Biochemist: The target is a DUF4326 domain-containing protein from Nonomuraea: MAETRAPQRLQRRRAKGFRLPEGAACVDRTSRYGNMFAVRWDSSRSLLEWHVLDLGGRLSSDRLLSERYGTRLLATMAAVHLYDRHTRPEGVYALDPDRVRRDLAGKDLACFCPLPEPGQIDWCHAAHTLIPLANGERRA

The starting binder is a nanobody, numbered sequentially along its chain: EVQLVESGGGLVQPGRSLTLSCAASGFTIWDGIMGWYRQAPGKQRELVAAILDSRIYYADSVKGRFTISRDNAKNSIYLQMNSLRPEDTALYYCAAHGTGSLKSYWGQGTQVTVSS

Predicted starting complex, target first:
């Protein structure tokens, strides 16, 4: 019988010599599975607000989404939600579920996002969307 | 016109409970981030709890004491506040945040005062 340990979200670091464990997959923006919705601080605005860019430009031609957030956490929640919503089969960034399972099933998934404090929700597209999708959960 | 109307604030003794309600009209609450914020005099507004889909966030200062919930049929969210402390005293706001081209909307706030 295969090992049944649940796949985990790993933090990829930029430190020299850092290596991912064997069998882990990167899902940061160098991968086709990266989150195209990027959180940005906008210091050029009088309100000094967080916002989300659509780096792929498919929702907004100038990449800037109109919503503004008072905290980085809210912008992060929105970015993760947008990824989940727009990678559905009907979305402009649709992922092929069969390809996702072939590429990612059973693997720990790595992103540069900080890991959450113990007991806190991991607001990362890897934890929110990719791990569930790769391992057989239905998208609601 | 989009409106968020908070209710349920008041003056309570430490250790007691209150339930805040936020009724929305003019939009559907499950399409965005719904949240409760609070602002004490002289302090910055802080996010207390938020709900998006089935996923919930709580600030560390309220985790285990406060519970956010959603009733889609009534287009409303709630904040159950248990074991209230004097430092929970604040004006509490309901907010709806879009996740794309949608605007943010804010209620007028409801005052919660925890004092002996």
């Amino acid at each position: 019988m295969a090992e049944t340990r649940a796949p985990q979200r790993l933090q990829r670091r930029r430190a020299k010599g850092f290596r991912l464990p064997e069998g882990a997959a990167c899902v940061d923006r160098t991968s086709r599975y990266g989150n195209m919705f990027a959180v940005r601080w906008d210091s050029s605005r009088s309100l000094l607000e967080w916002h989300v860019l659509d780096l792929g430009g498919r929702l907004s031609s100038d990449r800037l989404l109109s919503e503004r957030y008072g905290t980085r956490l809210l912008a992060t929640m929105a970015a993760v939600h947008l990824y989940d919503r727009h990678t559905r089969p009907e979305g402009v960034y649709a992922l092929d579920p069969d390809r996702v399972r072939r590429d990612l099933a059973g693997k720990d998934l790595a992103c540069f996002c900080p890991l959450p404090e113990p007991g806190q929700i991991d607001w990362c597209h890897a934890a929110h969307t990719l791990i569930p999708l790769a391992n057989g959960e239905r998208r609601a | 016109e989009v409106q968020l109307v908070e209710s349920g604030g008041g003056l309570v003794q430490p250790g007691r409970s209150l339930t805040l309600s936020c009724a929305a009209s003019g939009f559907t609450i499950w399409d965005g981030i719904m949240g409760w914020y609070r602002q004490a005099p002289g302090k910055q507004r802080e996010l207390v709890a938020a709900i998006l889909d089935s996923r919930i966030y709580y600030a560390d200062s309220v985790k285990g004491r406060f519970t956010i919930s959603r009733d889609n049929a009534k287009n409303s969210i709630y904040l159950q506040m248990n074991s209230l402390r004097p430092e929970d005293t604040a004006l509490y706001y309901c907010a709806a945040h879009g996740t794309g081209s949608l605007k943010s909307y804010w209620g007028q706030g409801t005052q919660v005062t925890v004092s002996s």

Structural biologist: Every structure and binding outcome here is computed, not measured.

Biochemist: What does L102F do to the starting nanobody?

Structural biologist: It is predicted to be helpful, so this variant becomes the reference, the best design so far and the base for further mutations. In CDR3, leucine only grazes target S66 and E67, and phenylalanine only grazes E67. Binder L52 gains packing against target W123, but the local contacts don't explain the benefit.

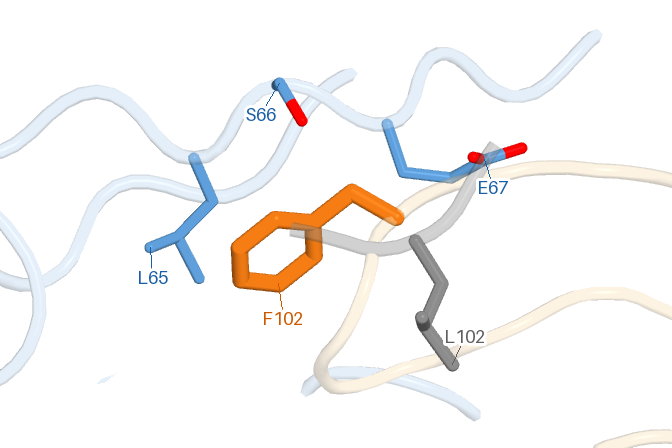
L102F near target L65, S66 and E67, with the old side chain gray, the new one orange and target residues blue. Dashes in these pictures mark polar contacts in a single prediction; the text goes by what most predictions agree on, which may be fewer bonds.

Biochemist: What about R55H/F102R?

Structural biologist: That pair is predicted to be very harmful. R55, in CDR2, lies against target I121, W123 and H128 and hydrogen-bonds to H128 and the D122 backbone. Histidine may be too short to do the same, but the variant has no reliable placement, and F102R could share the blame.

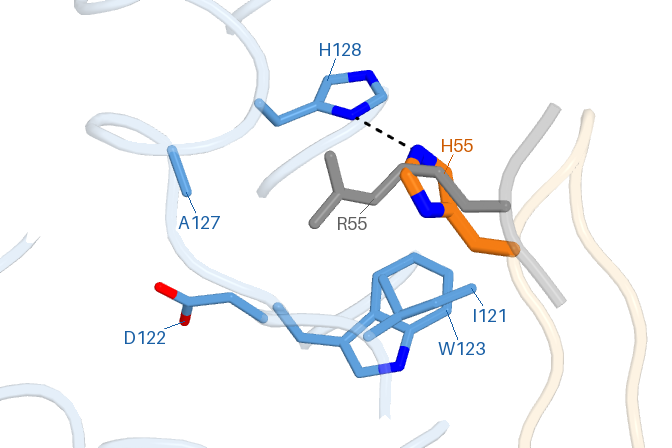
R55H beside target I121, D122, W123 and H128.

Biochemist: And L52T/F102R?

Structural biologist: It is predicted to be harmful, so the reference stays. L52, in CDR2, rests on target M77, H81 and W123. A smaller, more polar threonine might cover them poorly, though the new pose is uncertain and F102R again confounds the comparison.

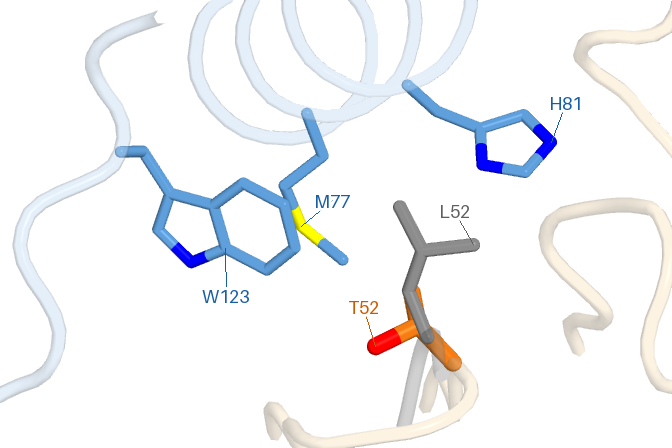
L52T with target M77, H81 and W123.

Biochemist: How does L52F fare alone?

Structural biologist: This too is predicted to be harmful. The ring's contacts can't be assigned with confidence. Since phenylalanine is also hydrophobic, I infer that leucine's size and shape matter against target M77 and H81.

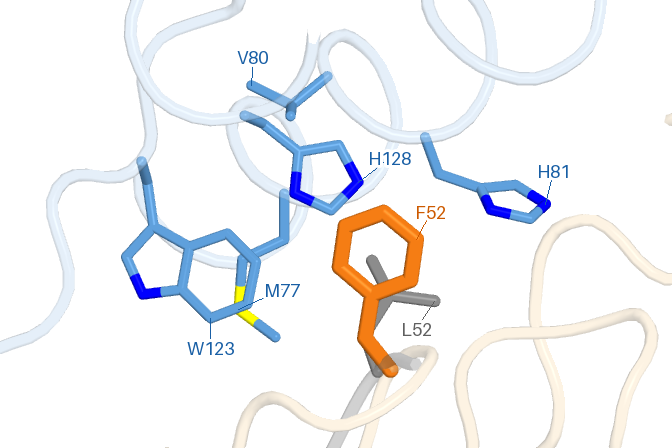
L52F among target M77, V80, H81 and W123.

Biochemist: What happens with R55L?

Structural biologist: R55L is predicted to be helpful and joins the reference. Arginine's hydrogen bonds go, and leucine settles against target M77, V80 and H128. Burying that largely nonpolar patch probably outweighs the losses, which include binder L52 against target W123, binder T99 against target L82, and a backbone hydrogen bond from binder S104 to target E67.

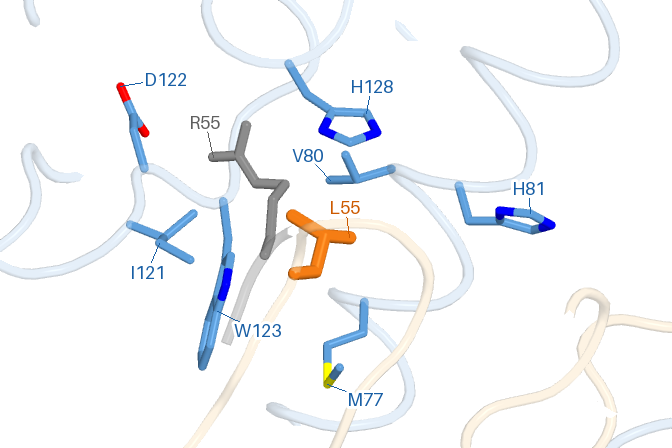
R55L with target M77, V80, D122, W123 and H128.

Biochemist: Take S54D/I56V/T99H.

Structural biologist: Together they are predicted to be very harmful, with no dependable pose. In the reference, CDR2 residues S54 and I56 merely brush the target near I121, whereas T99 in CDR3 sits against target A78 and H81. Crowding by histidine is plausible, but no mutation is isolated.

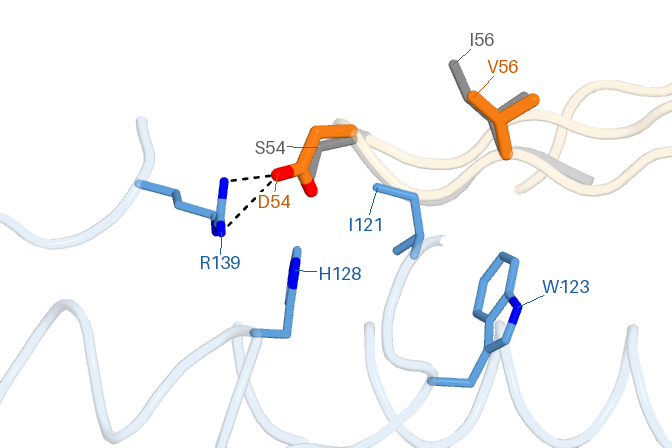
S54D and I56V near target I121, W123 and H128.

Biochemist: What does I33L do?

Structural biologist: It is predicted to be strongly harmful. I33, in CDR1, nestles against target Y69, L74 and M77. Where leucine would sit is unclear, but the two are isomers, which suggests that this spot is sensitive to where the side chain branches.

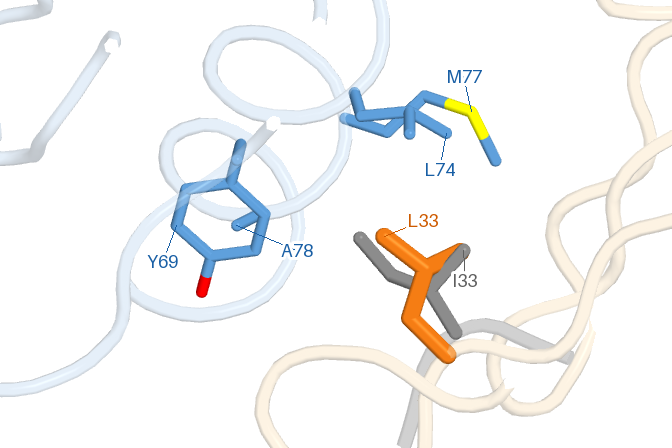
I33L against target Y69, L74, M77 and A78.

Biochemist: And D53Y?

Structural biologist: Tyrosine there is predicted to be very harmful. D53, in CDR2, hydrogen-bonds to target H81. A bulky ring probably cannot preserve that short polar link, although the variant's geometry is unresolved.

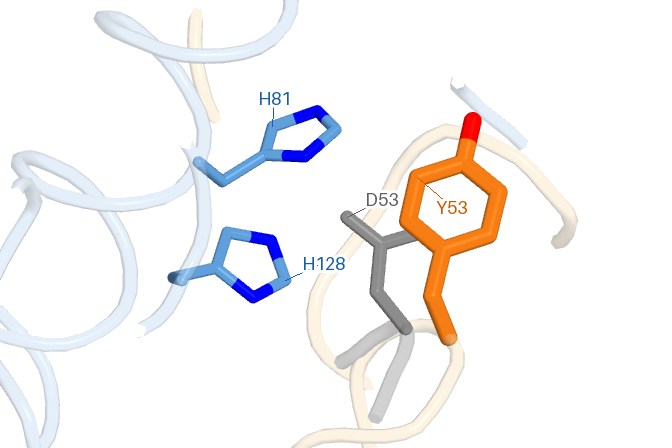
D53Y beside target H81 and H128.

Biochemist: What about D53K?

Structural biologist: It is likewise predicted to be very harmful, with no trustworthy placement. Lysine reverses the charge and cannot accept a hydrogen bond from target H81. Both replacements point toward a need for a compact acceptor such as aspartate.

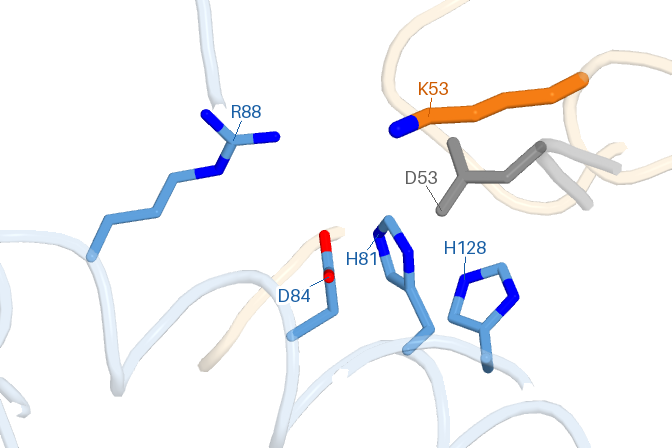
D53K with target H81, D84, R88 and H128.

Biochemist: How does I51V/I56Y/H97R compare with the reference?

Structural biologist: The combination is predicted to be severely harmful. Beforehand, I51 and I56 in CDR2 hardly reach the target, while H97 in CDR3 leans on target L74. A long, charged arginine might suit that nonpolar neighbor badly, but without a clear pose or separate variants the cause stays open.

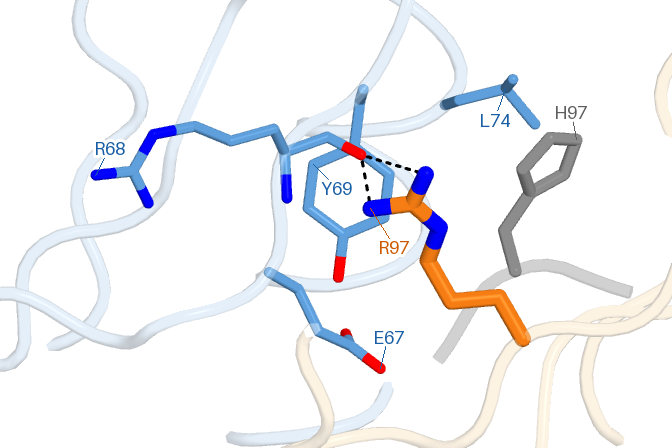
H97R near target E67, R68, Y69 and L74.

Biochemist: And L55W/Y57R?

Structural biologist: This variant is predicted to be very harmful, and its contacts are uncertain. Binder L55 fits against target M77, V80 and H128, and its CDR2 neighbor Y57 against target L73 and W123. Tryptophan could overfill the first site, arginine could bring unwelcome charge to the second, or both.

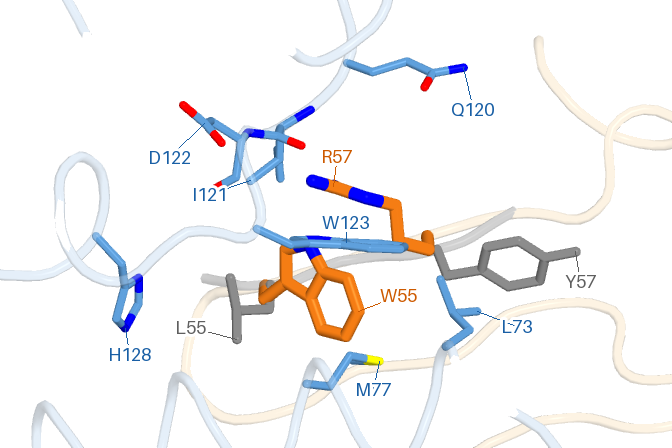
L55W/Y57R laid onto the reference pose, near target L73, M77, W123 and H128.

Biochemist: What comes of D31E/Y57M/G100D?

Structural biologist: The trio is predicted to be helpful and becomes the reference. In CDR1, D31 has a salt bridge to target R85, which E31 loses. M57 keeps tyrosine's packing on target L73 and W123. In CDR3, G100's backbone hydrogen bond to target S66 gives way to D100, which meets target L82, forms a salt bridge with R85 and hydrogen-bonds to H86. Binder D53 also gains packing on target H81 and H128, and binder T99 on target L82. The new polar links may contribute, but the credit belongs to the set.

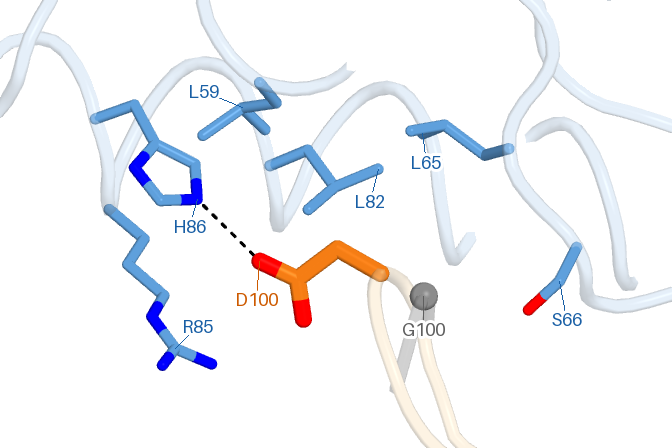
G100D with target S66, L82, R85 and H86.

Biochemist: What does T99L do on that background?

Structural biologist: It is predicted to be highly harmful. Threonine is tucked against A78, H81 and L82 on a target helix. The variant can't be placed reliably, but I suspect there is too little room for leucine.

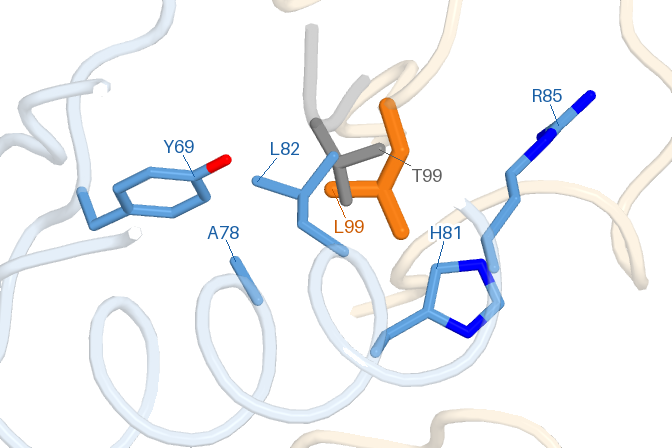
T99L against target A78, H81 and L82.

Biochemist: And D100L?

Structural biologist: That is predicted to be harmless, about level with the reference, which keeps D100. Leucine gives up the links to target R85 and H86, but contacts target L65 and L82 and makes a backbone hydrogen bond to S66. Meanwhile binder E31 picks up the salt bridge to target R85. These exchanges seem to balance, so charge at position 100 looks optional.

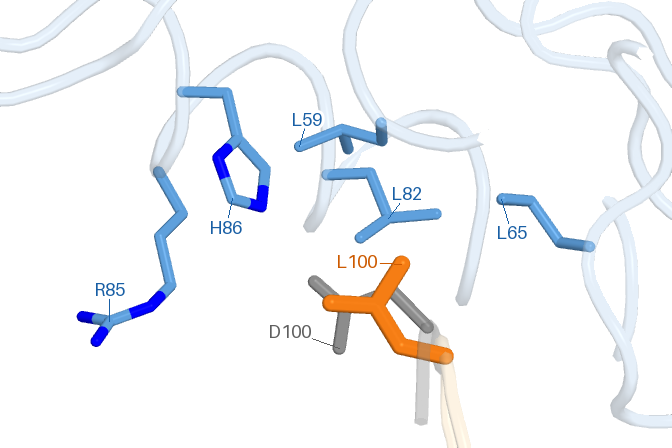
D100L among target L65, L82, R85 and H86.

Biochemist: What about A50N/D100L?

Structural biologist: The pair is predicted to be very harmful and yields no convincing pose. Because D100L alone is neutral, A50N is the likely cause. A50, in CDR2, sits against target M77, where a larger, polar amide may be hard to bury.

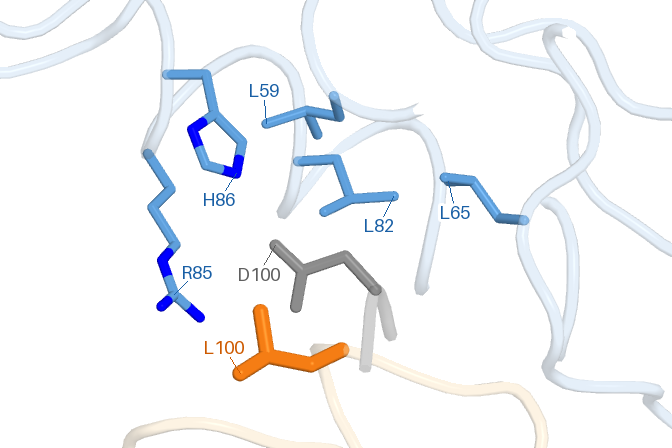
D100L in the A50N/D100L variant laid onto the reference pose, near target L65, L82, R85 and H86.

Biochemist: How does E31D/L55M fare?

Structural biologist: It is predicted to be helpful, and both mutations are kept. E31 only skims target H81 and R85, whereas D31 restores the R85 salt bridge. M55 retains leucine's packing on target M77, V80 and W123 but loses H128. Binder I33 also loses target A78, and binder M57 loses target L73. The salt bridge or methionine's flexibility could explain the gain; this variant doesn't separate them.

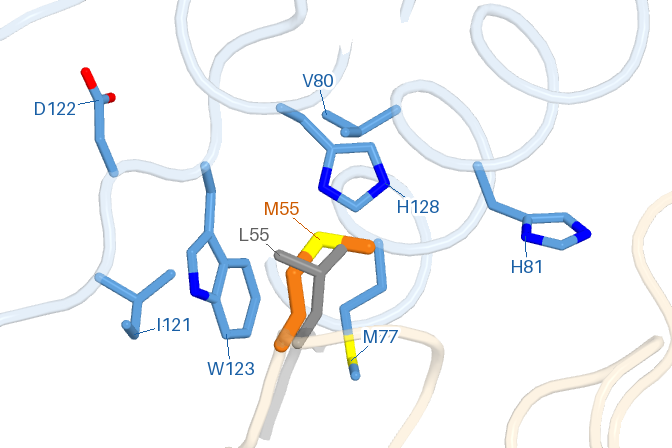
L55M with target M77, V80, W123 and H128.

Biochemist: Which design is best overall?

Structural biologist: That latest variant, which is predicted to be far better than the start and differs from it by R55M/Y57M/G100D/L102F: EVQLVESGGGLVQPGRSLTLSCAASGFTIWDGIMGWYRQAPGKQRELVAAILDSMIMYADSVKGRFTISRDNAKNSIYLQMNSLRPEDTALYYCAAHGTDSFKSYWGQGTQVTVSS

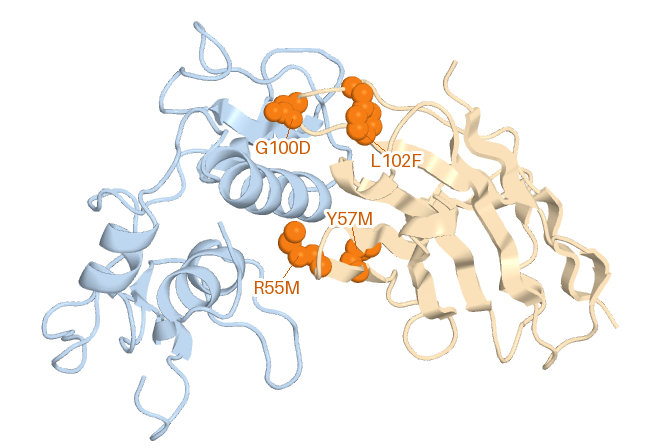
The final complex, with the target pale blue, the binder pale orange and side chains that differ from the start as orange spheres.

Biochemist: So what does this target want from a binder?

Structural biologist: The predictions favor closely fitted nonpolar side chains over target L74, M77, V80 and W123. On the binder, that means isoleucine at 33, the framework leucine at 47, a small alanine at 50, leucine at 52, and leucine or methionine rather than arginine at 55. Tyrosine or methionine at 57 can cover target W123. Phenylalanine is preferred to leucine at 102, for no clear structural reason.

Around that patch they favor short polar residues: binder D53 at target H81 and H128, binder T99 against target A78, H81 and L82, and an acidic partner for target R85, here binder D31. Position 100 accepts aspartate or leucine. The backbone of binder G98 hydrogen-bonds to target Y69, and binder S104 to target E67, though neither position is varied.

The predictions argue against altered branching at 33, an aromatic ring at 52, bulk or positive charge at 53, leucine at 99 and probably asparagine at 50. Hydrophobicity appears to help only where the shape also fits.